# Designing a minibinder for a phenylalanine–tRNA ligase domain

The target is the FDX-ACB domain of the phenylalanine–tRNA ligase beta subunit from Pseudomonas aeruginosa.

Target sequence: SRFPEVRRDLALLVDQDVPAQDILTQIRAAAGEWLTDLRLFDVYHGKGIDPHRKSLAVGLTWQHPSRTLNDDEVNSTTQNIVTSLEERFNATLR

Starting binder sequence: GRVERAKRDLIDVIDEIYLSKRFEKYEDDEVRANIYEDPELGSVVAEIKDEDGEVLYVISVGVRSGSVQVIDDEGINMFSSKEEAMEWLRSLR

A model of the two together, with the target as the first chain:
């Protein structure tokens, strides 16, 4: 596709013992069919967060094969993703 | 694909390093892992650094081979798979 990509970065606080892979799996399940890339690019532990938690920086890229995705539909999907992570893992959006 | 598998393996190794409490010495300090692809080496790589930018670990997973390299303060540790690397990390606890 040559239609524009839409990119969002999320910073998520999760308990240290929650595998980052479980977070990524849930994001894929909730991100819809137009997600083309999902990357964990930063894992942070230390100052400024609860010592029993970690921060995961995740990059999401969507692209539709035949039209431009608008911000409202991507924002709604992102909100659903975050809600599902909060409910399932007690995650917190930073 | 092979890149996606290598990324999944890398993420699992990073989690195991964190869970093994190998950072107990640095528990009050910032510890950050940055994850990237290295197409020249054919691998996906993570560097784990402290607050001062000192590299504590370098982990790489071969995209074609699935082999894992963990470089720490004692040297270079080579494994044929993520599973072997994970077993080794758990044994150091």
């Amino acid at each position: 596709s040559r239609f524009p990509e839409v990119r969002r970065d999320l910073a998520l606080l999760v308990d240290q013992d929650v595998p980052a892979q479980d977070i990524l799996t849930q994001i894929r399940a909730a991100a819809g069919e137009w997600l083309t890339d999902l990357r964990l690019f930063d894992v942070y532990h230390g100052k400024g967060i609860d010592p029993h938690r970690k921060s995961l920086a995740v990059g999401l890229t969507w692209q539709h094969p035949s039209r431009t995705l608008n911000d409202d539909e991507v924002n709604s999907t992102t909100q659903n993703i975050v809600t599902s992570l909060e409910e399932r893992f007690n995650a917190t959006l930073r | 694909g092979r890149v996606e598998r290598a990324k999944r393996d890398l993420i699992d190794v990073i989690d195991e390093i964190y869970l093994s409490k190998r950072f107990e010495k640095y528990e009050d300090d910032e510890v950050r892992a940055n994850i990237y692809e290295d197409p020249e080496l054919g691998s996906v790589v993570a560097e784990i650094k402290d607050e001062d930018g000192e590299v504590l670990y370098v982990i790489s997973v071969g995209v074609r081979s699935g082999s894992v390299q963990v470089i720490d303060d004692e040297g270079i540790n080579m494994f044929s798979s993520k599973e072997e690397a994970m077993e080794w990390l758990r044994s150091l606890r």

All structures and binding effects here are computed, and only experiments could confirm them.

## The binder's first strand and the loop before it

Could R32->L give the binder a tighter hold on the target?

Prediction: Yes, a tighter hold. In the binder's first strand, R32 lies against target D42 and Y44 and forms a salt bridge with D42. Leucine gives up the charge pair but touches both residues, and binder E30 gains a hydrogen bond to Y44. Packing seems sufficient here, though the source of the gain is uncertain. This variant becomes the parent, the design on which further mutations are made.

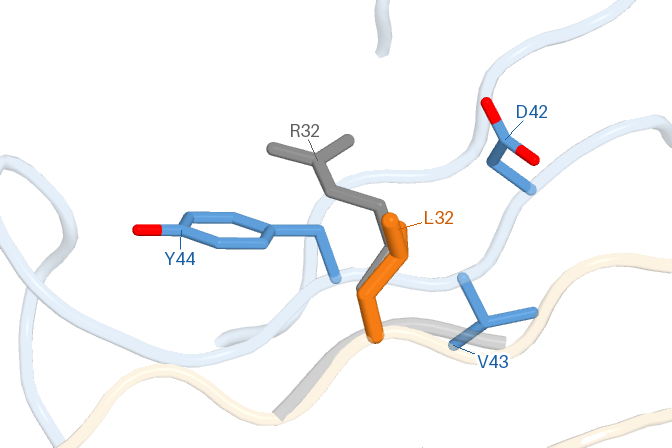
R32->L beside target D42, V43 and Y44, with the old side chain gray, the new one orange and target residues blue. Dashes in these pictures mark polar contacts in a single prediction; the text goes by what most predictions agree on, which may be fewer bonds.

Is the variant with D29->L, E30->V and A33->L a poorer binder than the parent?

Prediction: Yes, a far poorer binder, with no reliable placement on the target. In the parent, loop residue D29 only grazes target H45 and G46, E30 contacts target Y44 and K47, and A33 pairs its backbone with target V43. The variant removes two charges and enlarges a strand residue, so the cause cannot be isolated from this result.

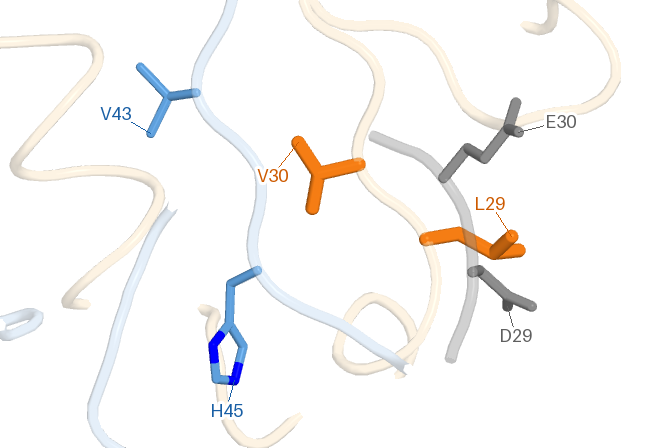
E30->V and D29->L near target V43 and H45, with the old binder overlaid on the new pose.

## The first helix and its neighbouring strand

Does D15->M compromise binding relative to the parent?

Prediction: Yes, severely, and the bound arrangement becomes uncertain. From the binder's first helix, D15 hydrogen-bonds to the backbone of target A20 and forms a salt bridge with target K54. Methionine is uncharged and a poor hydrogen-bond partner, which suggests that this site needs the carboxylate.

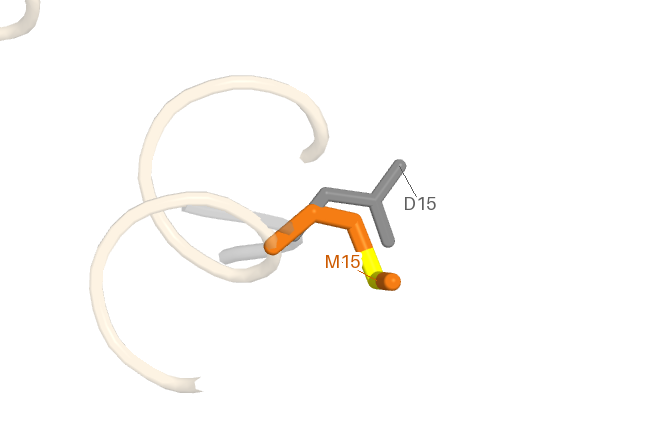
D15->M, with the old binder overlaid on the new pose.

Is the A33->L variant a stronger binder?

Prediction: No, it is a much weaker binder and has no dependable docked position. Binder A33 makes a backbone hydrogen bond with target V43. Leucine has the same backbone groups, so its bulk is the likely problem, perhaps keeping the two strands apart. This mutation alone could account for the earlier loss with D29->L and E30->V.

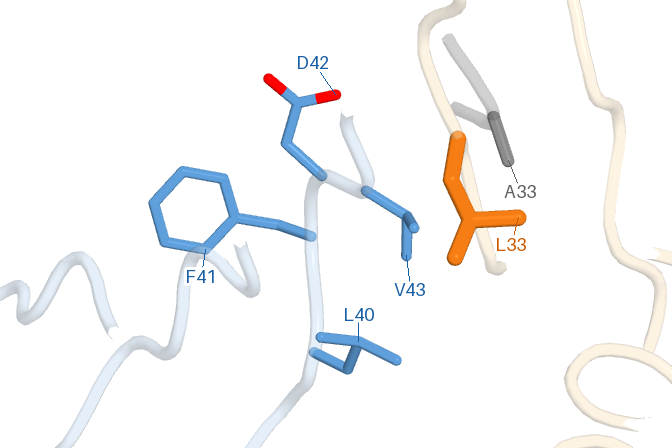
A33->L beside target L40, F41, D42 and V43.

Could R8->E tighten the binder's hold on the target?

Prediction: No, a far looser hold, without a well-defined complex. In the parent's helix, R8 rests against target Q21. Glutamate shortens the side chain and reverses its charge, and either change might matter. Because Q21 is neutral, this contact does not readily explain so large a loss.

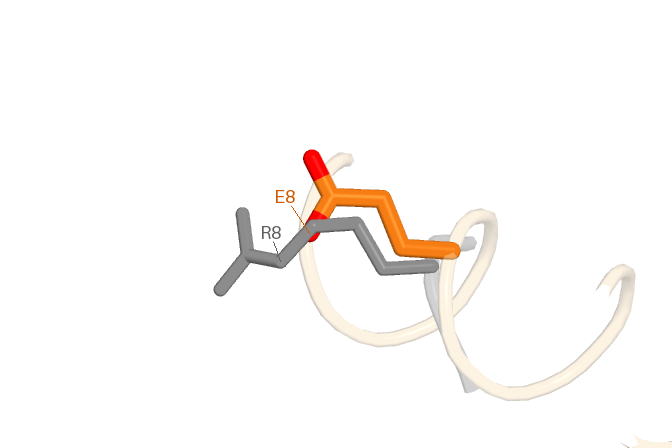
R8->E, with the old binder superimposed on the new pose.

Is the variant with D28->W, D29->L and I35->L a poorer binder than the parent?

Prediction: Yes, much poorer, and where it sits is unclear. The parent's D28 and D29 only brush the target around H45 to K47, whereas its I35 fits against target L40 and F41 and pairs with the F41 backbone. Losing isoleucine's strand-favoring shape may hurt, as may putting hydrophobic residues in the loop, but these effects cannot be separated.

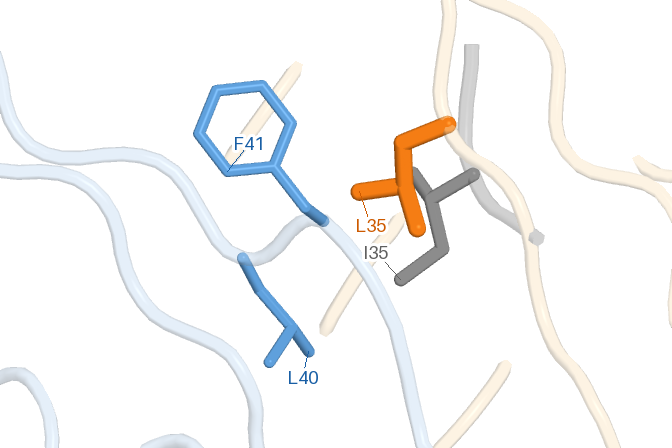
I35->L beside target L40 and F41.

## Around target V43, Y44 and H45

Do Y18->F, N34->K and Y57->K together compromise binding relative to the parent?

Prediction: No, the variant roughly matches it and is not carried forward. Binder F18 lacks the hydroxyl that bonded to the target V43 backbone, but its ring still meets V43 and H45. Binder K34 replaces a hydrogen bond to target D42 with a salt bridge, while position 57 has no lasting target contact. Changes elsewhere may offset one another: binder E37 gains a salt bridge with target R39, for example, while binder I14 and E30 lose target V43 and Y44, respectively.

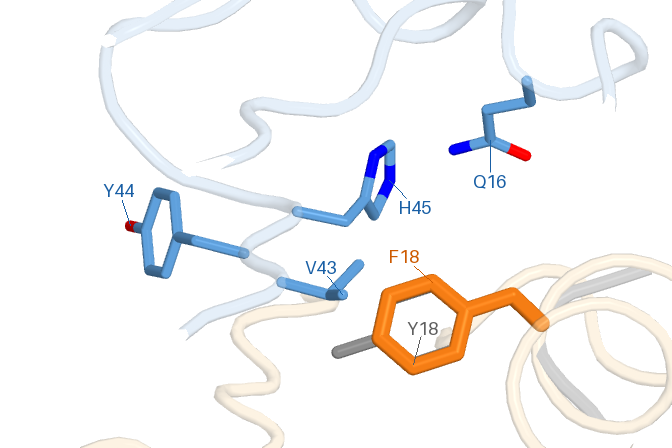
Y18->F among target Q16, V43, Y44 and H45.

Is the variant with Y18->F, E27->R and D29->M a stronger binder?

Prediction: No, it binds about as well, so the parent stays. Binder F18 again keeps its ring against target V43 and H45, and its backbone now bonds to target Q16. Loop positions 27 and 29 only skim the target before and after, and some contacts elsewhere lapse, including binder I14 with V43. Both phenylalanine variants suggest that the tyrosine hydroxyl is dispensable.

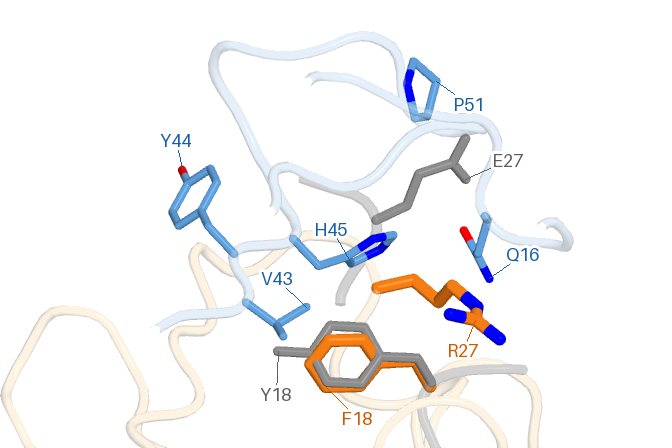
Y18->F and E27->R with target Q16, V43, Y44, H45 and P51.

## The helix face and the loop beside target H45

Could D15->L, Y18->S and L19->N give the binder a tighter hold?

Prediction: No, a much looser hold, with no trustworthy bound structure. The helix loses the carboxylate that engages target A20 and K54, the ring that covers target V43 and H45, and the leucine that meets target Q16 and D17. Any of these could contribute, and D15->M already points to the cost of a hydrophobic residue at 15.

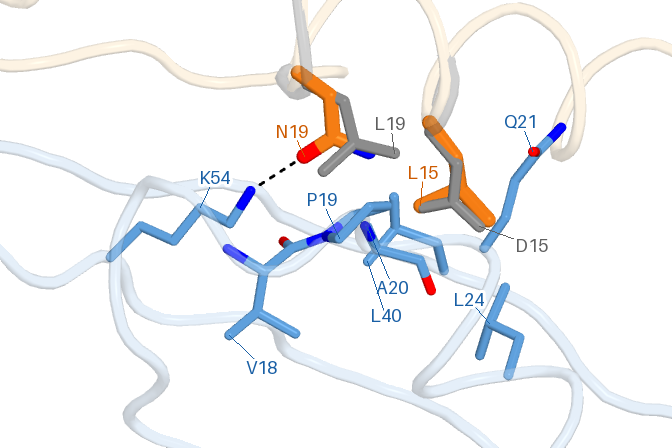
D15->L and L19->N with target P19, A20 and K54, the old binder overlaid on the new pose.

Is the variant with R8->E, D15->E and L32->R a poorer binder than the parent?

Prediction: Yes, far poorer, and it cannot be placed with confidence. Binder position 15 keeps the negative charge that paired with target K54, and position 32 returns to its starting arginine. R8->E, at the contact with target Q21, is very damaging on its own and could explain the result, so little can be concluded about the other two mutations.

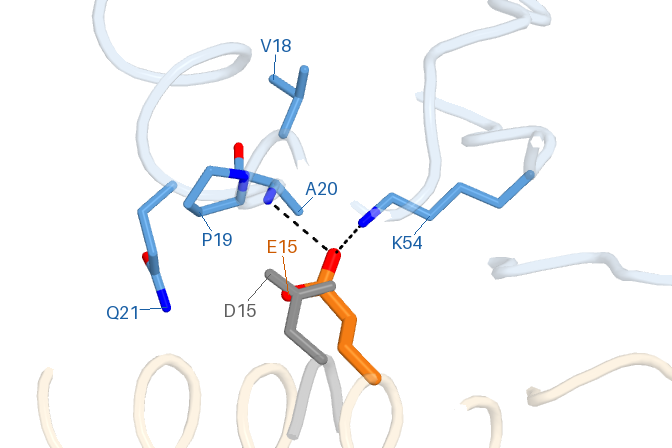
D15->E near target P19, A20 and K54.

Do Y18->F, E27->P and L32->R compromise binding relative to the parent?

Prediction: No, they are an improvement, and all three pass into the new parent. Binder F18 now reaches target Y44 as well as V43 and H45. Where binder E27 made only glancing contact, P27 forms a backbone hydrogen bond to H45, and R32 restores the salt bridge with target D42. Proline restricts backbone motion and may steady the loop beside the ring, though this variant cannot assign the credit to one mutation.

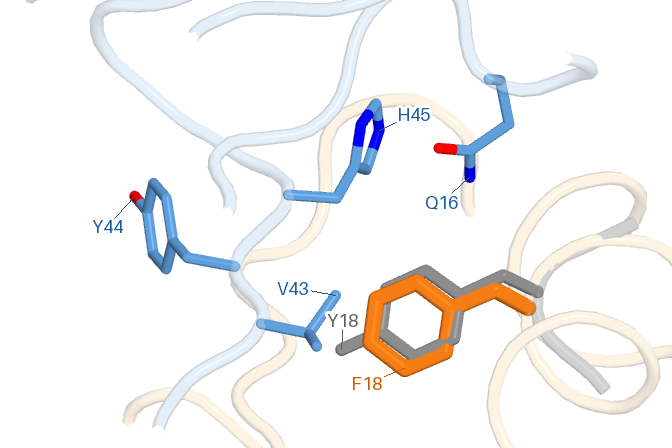
Y18->F beside target Q16, V43, Y44 and H45.

Is the D29->Q variant a stronger binder?

Prediction: No, it binds about as well, and D29 is retained. Either side chain makes only marginal contact with target H45 and G46, so the charge here seems to matter little. Binder E30 loses its contacts with target Y44, while binder I11 picks up target Q21 and binder R22 picks up target Q16 and H45.

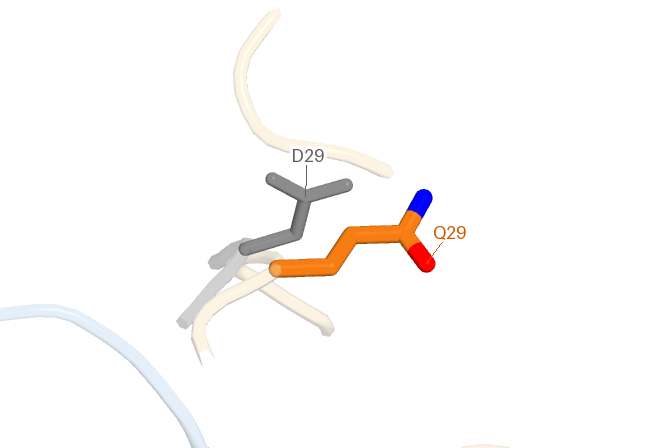
D29->Q in the binder.

## Along the target strand from D42 to H45

Could D15->E, E30->D and N34->V give the binder a tighter hold?

Prediction: No, a looser hold. Binder E15 preserves the bonds to target A20 and K54. The shorter D30, however, leaves target Y44 and sits against G46 and K47, while V34 cannot make asparagine's side-chain hydrogen bond to target D42. Binder F18 also loses target H45. These losses along the target strand plausibly explain the decline, although no mutation is isolated.

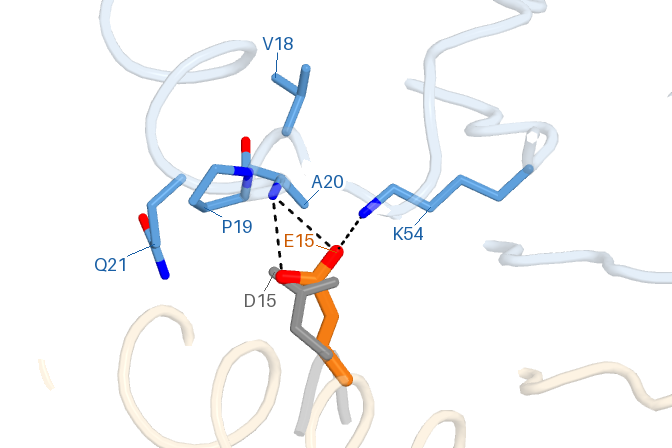
D15->E with target P19, A20 and K54.

Is the variant with R5->E, N34->K and E84->K a poorer binder than the parent?

Prediction: No, it is a slightly better binder and becomes the parent. Binder K34 lies against target D42 and replaces a hydrogen bond with a salt bridge. Binder L19 and R22 gain contact with target D17 and Q16, respectively, while helix positions 5 and 84 make no consistent target contact. The new charge pair may help, but N34->K also appears in an earlier variant with no net gain, and indirect effects of the other mutations remain possible.

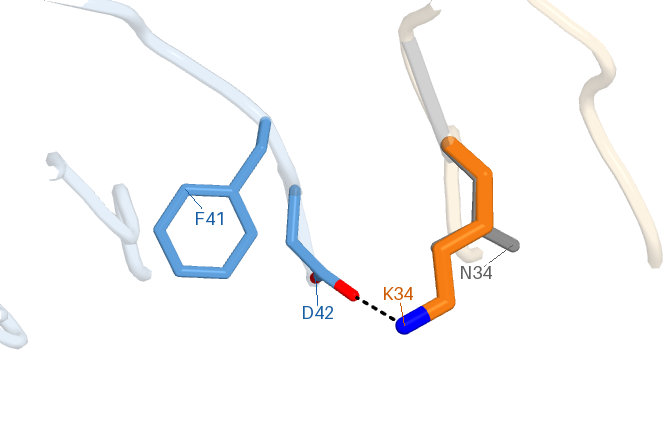
N34->K beside target F41 and D42.

Do P27->E, K34->R and V58->R compromise binding relative to the parent?

Prediction: Yes, they compromise it greatly. The mutated residues' own contacts do not explain this: E27 keeps the backbone bond to target H45, R34 keeps the salt bridge with target D42, and position 58 has no persistent target contact. Elsewhere, binder F18 loses target Y44 and H45, and binder I14 loses target V43. Removing the proline or putting a charge in the third strand may shift how the helix sits.

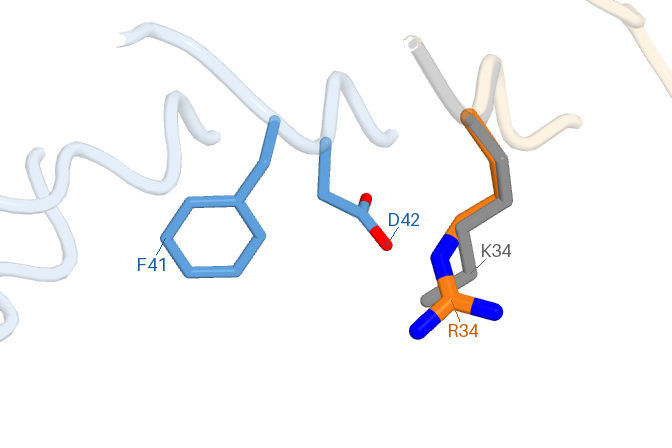
K34->R beside target F41 and D42.

Is the P27->T variant a stronger binder?

Prediction: No, it is a far weaker binder. Binder T27 loses the backbone hydrogen bond to target H45 and hardly reaches that residue. Binder I14 and F18 lose the same contacts as in the preceding variant, now through a single mutation. This supports the inference that, in this parent, proline shapes the loop in a way that helps seat the helix.

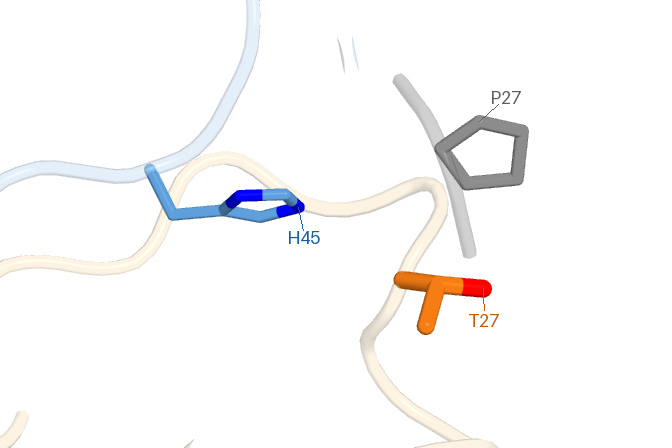
P27->T near target H45, with the old binder overlaid on the new pose.

## The whole interface

The best design is the parent produced by R5->E, N34->K and E84->K. It also carries Y18->F and E27->P, with position 32 back at arginine. It is predicted to bind far better than the starting design, and its interface is modelled with confidence.

Final binder sequence: GRVEEAKRDLIDVIDEIFLSKRFEKYPDDEVRAKIYEDPELGSVVAEIKDEDGEVLYVISVGVRSGSVQVIDDEGINMFSSKEKAMEWLRSLR

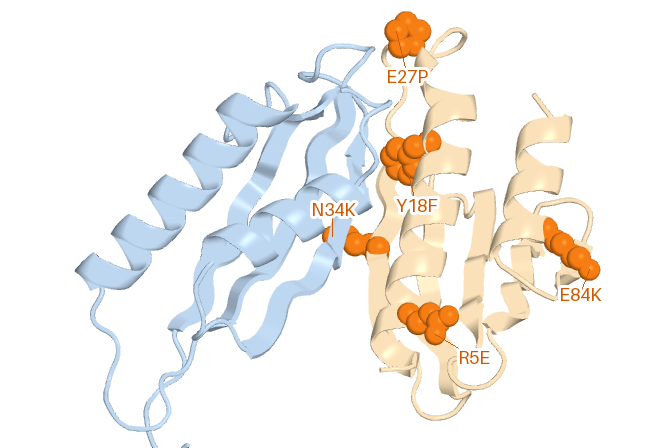
The final complex, with the target pale blue, the binder pale orange and side chains that differ from the start as orange spheres.

The predictions favor a binder strand that pairs with the target's strand, joining the backbones of binder V31, A33 and I35 to target H45, V43 and F41. Position 33 appears to need a small side chain. Positive residues at 32 and 34 suit target D42, although leucine also serves at 32.

On the binder's helix, they favor arginine at 8 against target Q21, a carboxylate at 15 for target A20 and K54, and an aromatic ring at 18 over target V43, Y44 and H45. Binder I11, I14 and L19 add nonpolar packing. In the loop, proline is preferred at 27, while position 29 tolerates some change.

The changes to avoid, by these predictions, are bulk at binder position 33, glutamate at 8, a hydrophobic residue at 15, and replacing the proline at 27 once it is in place.